The target, a hydrogenase maturation protease from an unclassified Bdellovibrionales bacterium: MKSRYLVGIGNYSMGDDGIGLRIAEHIAQAKLNSDFDVIEIGNHGLDLLSYLNEDVEKMLWVDCVPTGRAPGETIFFAPEDVESVKKLSGSEGVSPTTHEGDMLQILNLARSLGQHIPKIRVMGIEPEIVAPQMVLSKTLEARFPELVNEAIRQIRDESW

The starting design, a 63-residue minibinder: MKKLSKKEFRSRLLKFLPRARRNGGTPEDFFDFLDLVEQASDSEIRNKLFPLIYSYFDSRRRQ

Predicted complex (target, then binder):
């Protein structure tokens, strides 16, 4: 039986940059993941390597991705498309750092090691506040239940 | 120094990383990681891993 993984990415200490981790944490704590597994990767991308094999059907990466949309909006893309997503949004020069670039390095390493890469979809969530604070912005906090439900819907979606 | 095949290296790396995570990224694990990376026969793999070693252990020390 092949596994599905919901992967929380980000940093708890940087405001909305922690949104992916907080979604993953909530799903696991509330035991909403009866038919998929949750991984809280954070910014420790090397830990992902052990999950990149043929026993994994797919992964949903949940992360803060600044794209120039309204705070709390979501966008879905393959990890390899992150630069196109940033360019379309006008996220140049002074934009917050995205974690997908770092995670792409992990995928490239896995390929060099001869590991199988499962299907991967990124659920990118537009931040409002990316700054040293241990809490989400009020905007993302208000959207939190909706974002949790969307992440669950996505990992369960049979169309990908 | 004996170089590991890609498959042997992958196996050792995948066993090492969970241990280092459990240990919290000790100085011993840091040097063990450097030693393991030098044993990879493929220079592309070594080059990709080297910059990640510091990031991996630095993030754990800051916590």
């Amino acid at each position: 039986m092949k596994s599905r993984y919901l992967v929380g990415i980000g940093n708890y200490s940087m405001g909305d940059d922690g949104i992916g981790l907080r979604i993953a944490e909530h799903i696991a704590q509330a035991k909403l993941n009866s038919d998929f597994d949750v991984i809280e990767i954070g910014n420790h991308g090397l830990d992902l390597l052990s999950y990149l094999n043929e026993d994994v059907e797919k992964m949903l990466w949940v992360d803060c991705v600044p794209t120039g949309r309204a705070p709390g909006e979501t966008i879905f893309f393959a990890p390899e498309d992150v630069e196109s997503v940033k360019k379309l949004s006008g996220s140049e020069g002074v934009s917050p750092t995205t974690h997908e670039g770092d995670m792409l390095q992990i995928l490239n390493l896995a390929r060099s090691l001869g590991q199988h890469i499962p299907k991967i979809r990124v659920m990118g969530i537009e931040p409002e506040i990316v700054a040293p604070q241990m809490v989400l912005s009020k905007t993302l906090e208000a959207r939190f239940p909706e974002l949790v439900n969307e992440a669950i819907r996505q990992i369960r979606d049979e169309s990908w | 120094m004996k170089k590991l095949s890609k498959k042997e290296f992958r196996s050792r790396l995948l066993k090492f990383l969970p241990r280092a995570r459990r240990n919290g990224g000790t100085p011993e694990d840091f040097f063990d990681f450097l030693d393991l990376v030098e044993q990879a026969s493929d220079s592309e793999i070594r080059n990709k891993l080297f910059p990640l070693i510091y990031s991996y252990f630095d993030s754990r020390r800051r916590q």

The site on the target had a hydrophobic core of helical residues, L46, L49, I106, L109 and L113. Around it lay polar N43, H44 and D47 on one side, N108, S112 and Q115 on the other. The binder met it mainly with helices 1 and 3. All structures and binding changes here were computed, not observed. Residues are the binder's unless marked as the target's.

The first variant was F33Y/L52Y. F33 in helix 2 had touched target L46, and L52 in helix 3 target L46 and I106. Following these substitutions, predicted binding was greatly reduced. Both tyrosines kept those contacts, but S59 and R60 lost polar bonds to target H44 and D47. Extra bulk and hydroxyls may have suited the leucine-rich surface poorly.

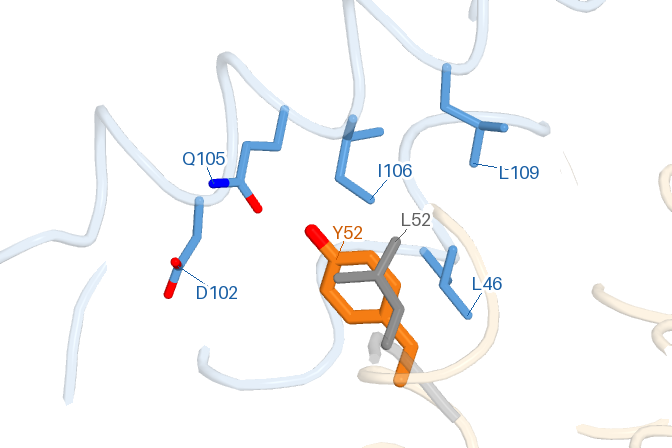
L52Y beside target L46, I106 and L109, with the old side chain gray, the new one orange and target residues blue. Each close-up shows one of several predicted models, with close polar atoms joined by dashes; the description keeps to bonds found in a majority of the models.

K48M/F50R changed two helix 3 positions. K48 had lain against target N108 and L109 and hydrogen-bonded to target S112, while F50 had no lasting contact. Set against the start, this variant was predicted to bind better, and it became the current lead. M48 rested on all three target residues, and R50 stayed off the interface. Methionine probably offered lysine's reach without a charge beside a leucine, though R50 may have helped indirectly.

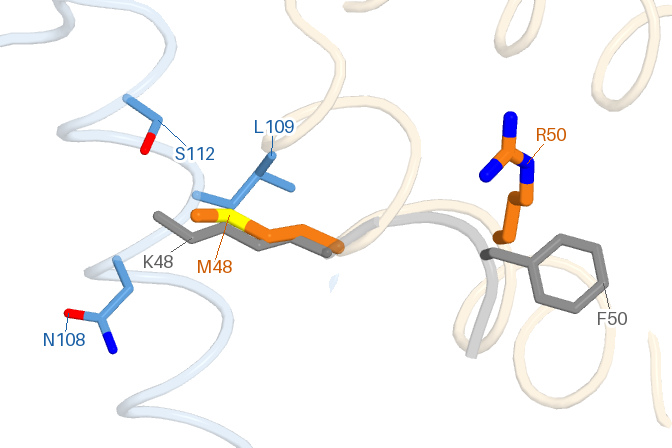
K48M/F50R with target N108, L109 and S112.

M48N/Y56N replaced that methionine along with helix 3's Y56, which had covered target L46 and D47 and hydrogen-bonded to the latter. Incorporating the pair cut predicted affinity sharply. No reliable binding pose emerged, so there were no contacts to read. Two short polar side chains presumably could not cover the target's leucines.

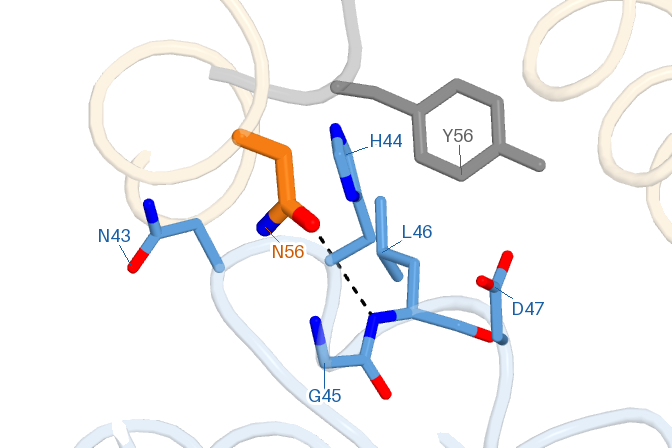
Y56N with target H44, L46 and D47.

In K6N/L49F, the outgoing K6 of helix 1 had touched target L113 and hydrogen-bonded to the target S112 backbone, and binder L49 in helix 3 had touched target L109. Modelled binding was much weaker afterward. N6 only grazed target S112, whereas F49 reached target L46, L49, L109 and L113. The ring may have wedged the surfaces apart, since R21 lost target H44, or the shortening at position 6 may have been costly.

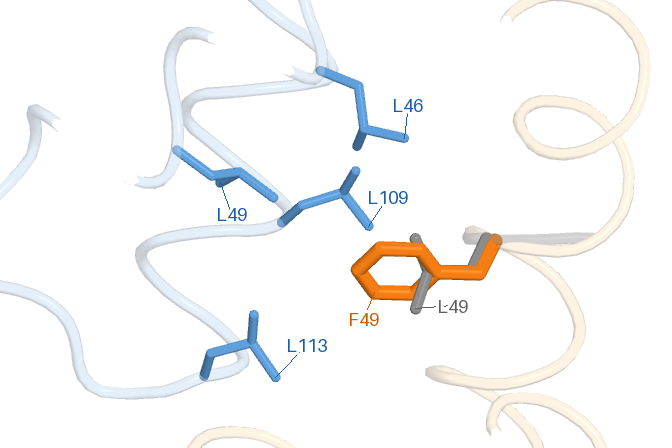
L49F among target L46, L49, L109 and L113.

S59A/R60F altered the end of helix 3, where neither residue still held the target steadily. Compared with the current lead, its predicted binding was superior, and it took over, carrying K48M/F50R along. A59 settled against target N43 and H44, and F60 against target H44. A methyl group and an aromatic ring plausibly fitted this loop better than two loosely engaged polar groups.

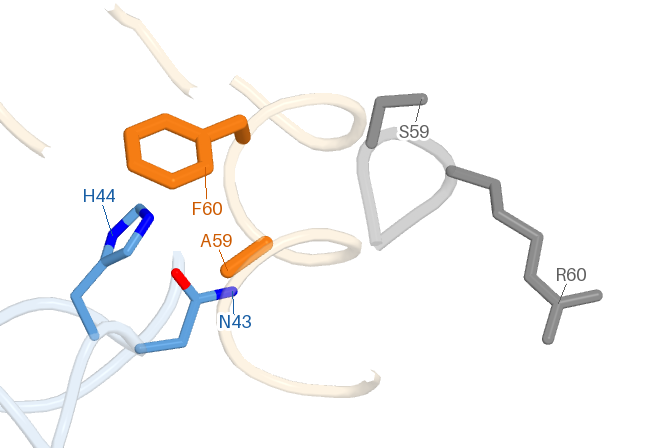
S59A/R60F at target N43 and H44, with the old binder laid onto the new pose.

Next came K6R/R10N/R21L/F60L. In helix 1, K6 and R10 had touched target L113, with R10 also bonding to its backbone and touching target Q115, while R21 formed a salt bridge with target D47. R21 and F60 both met target H44. These substitutions were predicted to lower affinity greatly, and the complex could not be placed with confidence. Removing the partner of target D47 was one plausible cause among four simultaneous changes.

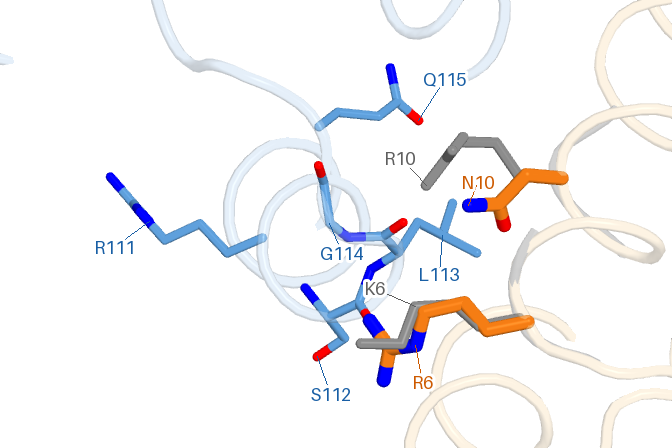
R10N and K6R near target S112, L113 and Q115, with the variant laid onto the earlier design's pose.

R10H/F60H put histidines where R10 had met target L113 and Q115 and F60 had met target H44. Following this, computed binding was reduced. H10 kept both neighbors but moved its hydrogen bond from the target L113 backbone to target Q115. H60 still touched target H44, though A59 lost target N43. The smaller, more polar ring may have covered that loop less well.

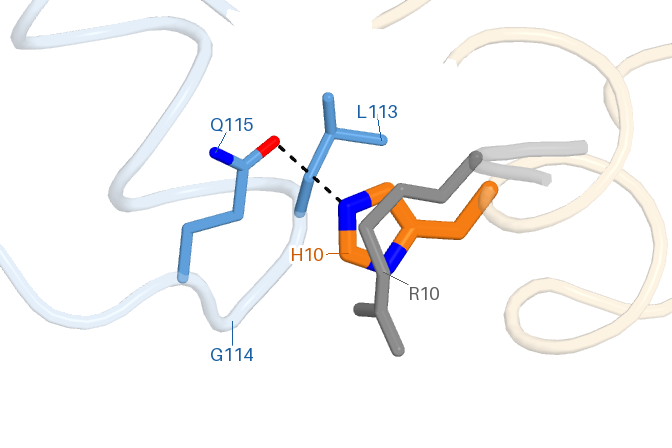
R10H with target L113, G114 and Q115.

L17Y/M48W enlarged L17, which had touched target L46 from helix 1, and M48, which had spanned target N108, L109 and S112. Against the current lead, predicted binding was far inferior, and no dependable pose was found. One or both rigid rings probably took more room than was available.

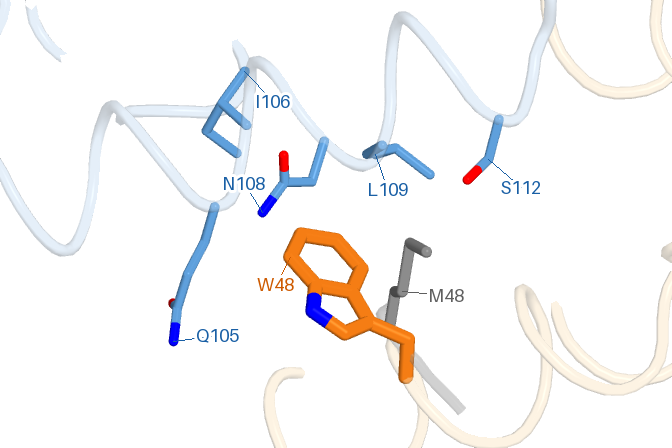
M48W with target N108, L109 and S112.

In Y56L/Q63I, the tyrosine had touched target H44, L46 and D47, and the terminal Q63 had hydrogen-bonded to target H44. Incorporating both brought a large drop in expected affinity. L56 kept target H44 and L46 but lost target D47 and its hydrogen bond, and I63 made no lasting contact. R21 and F60 also left target H44, suggesting that this whole edge had loosened.

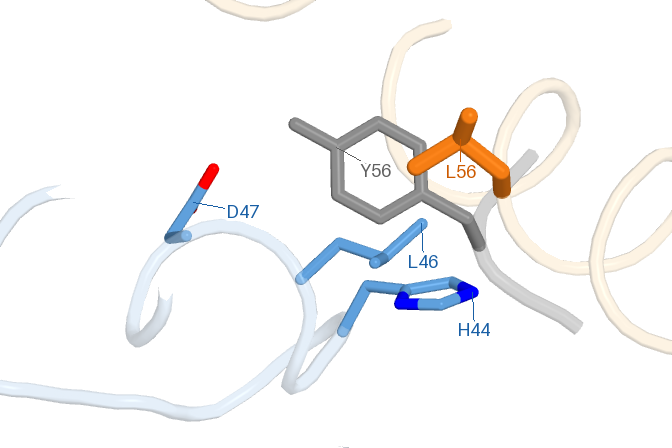
Y56L with target H44, L46 and D47.

R10A/A59S removed the arginine bonded to the target L113 backbone and added a hydroxyl where A59 met target N43 and H44. Predicted binding was essentially unaltered, and the current lead stayed. A10 still touched target L113 and S59 kept target N43, while L13, L14 and L17 picked up contacts with target L49 or S50. R10's hydrogen bond thus looked dispensable, perhaps because that packing compensated.

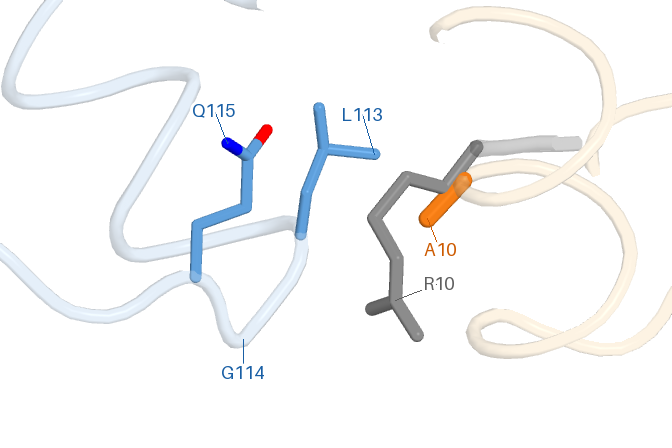
R10A with target L113, G114 and Q115.

R21A/Y56F changed both residues bonded to target D47, one by a salt bridge and one through its hydroxyl. The variant was predicted to bind far more weakly than the current lead. A21 had no stable contact and F56 retained only target L46. The likely cost was a carboxylate left without either partner, which an aromatic ring alone could not remedy.

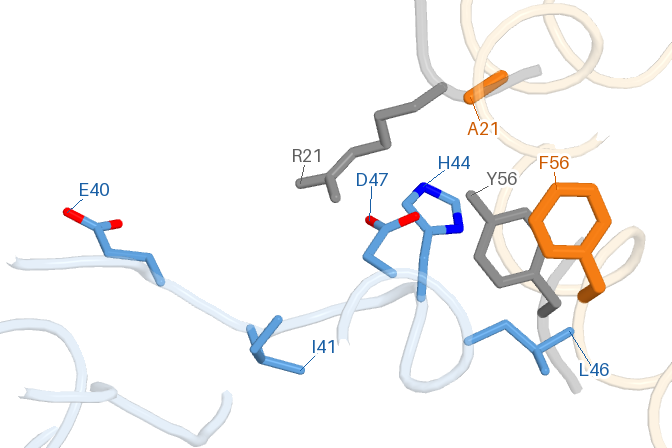
Y56F and R21A with target H44, L46 and D47.

I45L/Y56R replaced helix 3's I45, which had rested on target S112 and L113, and the tyrosine spanning target H44, L46 and D47. This pair reduced predicted affinity. L45 kept the same neighbors, and R56 formed a salt bridge with target D47 but gave up target L46. The setback was milder than in the earlier Y56 variants, consistent with arginine doing the polar half of tyrosine's job.

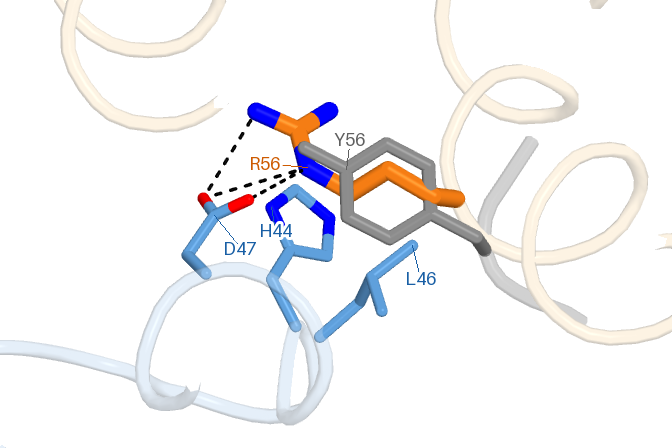
Y56R with target H44, L46 and D47.

In L13I/L17M/R21K/Q63F, L13 of helix 1 had only brushed target L49 and L113, L17 had touched target L46, R21 had engaged target H44 and D47, and Q63 had bonded to target H44. Modelled binding declined. I13 remained marginal, M17 added target L49, and K21 kept the salt bridge, but neither K21 nor F63 held target H44. Losing that histidine may have outweighed the extra packing.

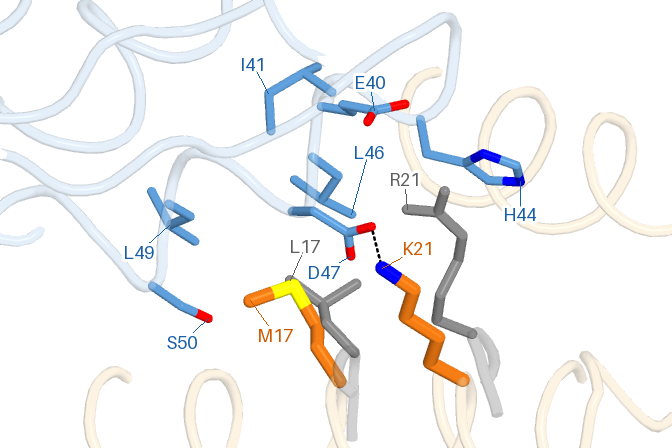
L17M and R21K with target H44, L46, D47 and L49.

F33V/A59V shrank the ring touching target L46 and enlarged the alanine beside target N43 and H44. Its predicted binding was about level with that of the current lead, which was kept. V33 no longer reached the target, and V59 preserved both loop contacts. Apparently the helix 2 contact mattered little, and position 59 had some room to spare.

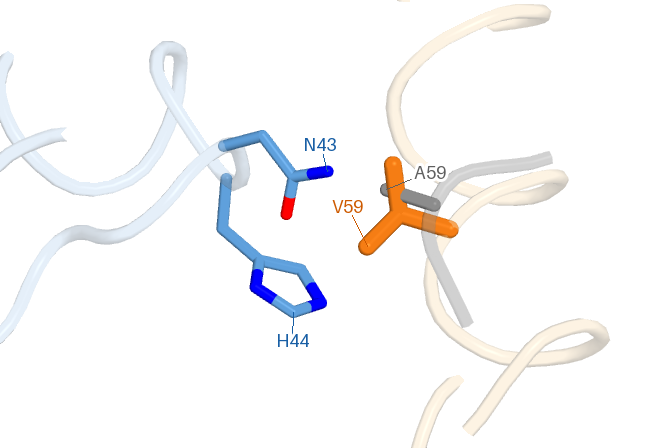
A59V with target N43 and H44.

L17V/Y56L shortened two residues that had shared target L46, the tyrosine also bonding to target D47. Incorporating them lowered computed affinity substantially. Both still touched target L46, but F33 and L52 lost it, and the bond from position 56 to target D47 was gone. Two large losses with different partner substitutions made Y56L the likelier cause.

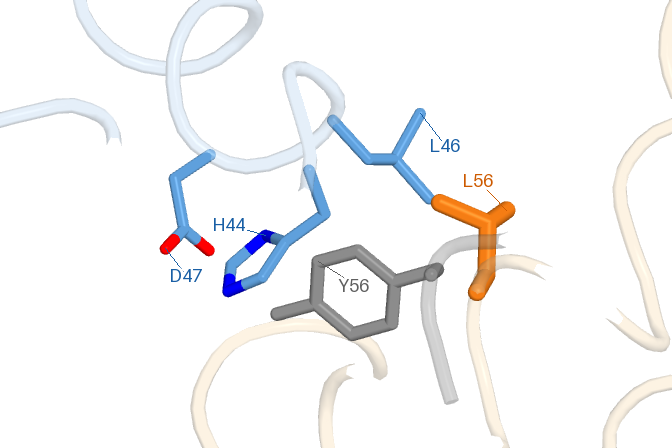
Y56L alongside target H44, L46 and D47.

K6R/R21H/F33L/N47K involved K6 on target L113, R21 on target H44 and D47, F33 on target L46, and N47, a helix 3 residue with no lasting contact. Following these substitutions, predicted binding was enhanced, and the variant became the current lead. R6 kept target L113, while H21 lay against target H44 and D47 and hydrogen-bonded to the aspartate. L33 and K47 stayed off the target, and L52 gained target D102. A compact hydrogen-bonding ring may have suited position 21, but no single substitution could be credited.

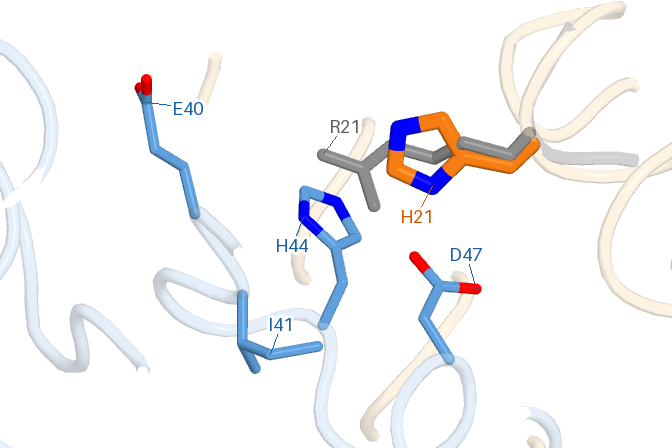
R21H with target H44 and D47.

R6D/R10K/L52P/A59S replaced two arginines on target L113, the alanine at target N43 and H44, and L52, which by then touched target L46, D102, Q105, I106 and L109. Set against the current lead, it was predicted to bind far worse. D6 lost contact, K10 and S59 hydrogen-bonded to target Q115 and H44 respectively, and P52 retained only target L46. Proline was the chief suspect, since it removed central packing and tends to disrupt helices.

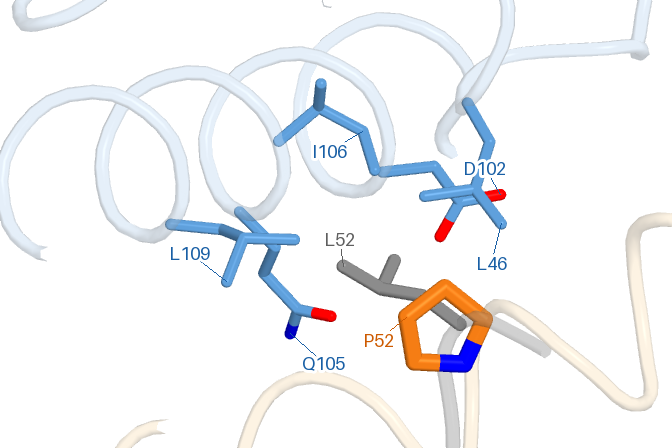
L52P with target L46, D102, Q105, I106 and L109.

The best design overall was therefore the K6R/R21H/F33L/N47K variant, which also carried K48M/F50R and S59A/R60F. It had a confidently modelled interface and was predicted to bind far better than the start.

Its sequence: MKKLSRKEFRSRLLKFLPRAHRNGGTPEDFFDLLDLVEQASDSEIRKMLRPLIYSYFDAFRRQ

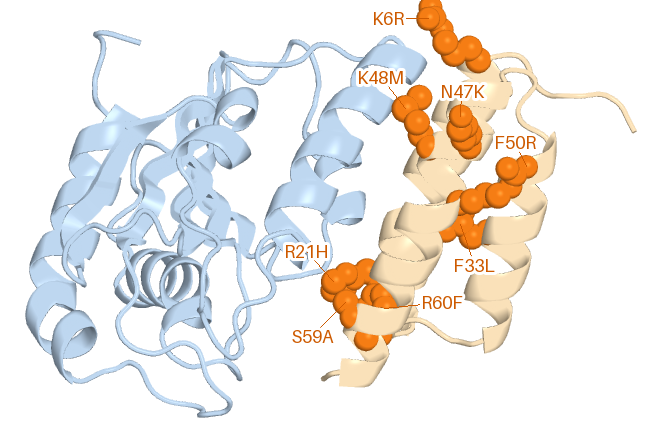
The final complex, with the target pale blue, the binder pale orange and side chains that differ from the start as orange spheres.

Since substitutions always came in groups, preferences at single positions remained inferences. Over the target's leucine-rich core, the predictions favored medium-sized aliphatic side chains: leucines at binder positions 17, 49 and 52, with methionine at 48 along the rim. Unchanged F9 and L14, together with I45, completed that cover. At the polar edge they favored Y56, which combined a ring for target L46 with a hydroxyl for target D47, and a residue at 21 that engaged both target H44 and D47, as histidine and arginine did. A small residue at 59 and phenylalanine at 60 suited the target's N43 and H44 loop. Long basic side chains at 6 and 10 lay on target L113, although position 10 tolerated alanine, much as 33 tolerated smaller hydrophobic residues.

The predictions disfavored variants that put aromatic rings at 17, 48, 49 or 52, short polar residues at 6 or 48, or proline inside helix 3. Most consistently, they disfavored replacing Y56 and leaving target D47 short of a hydrogen-bonding partner.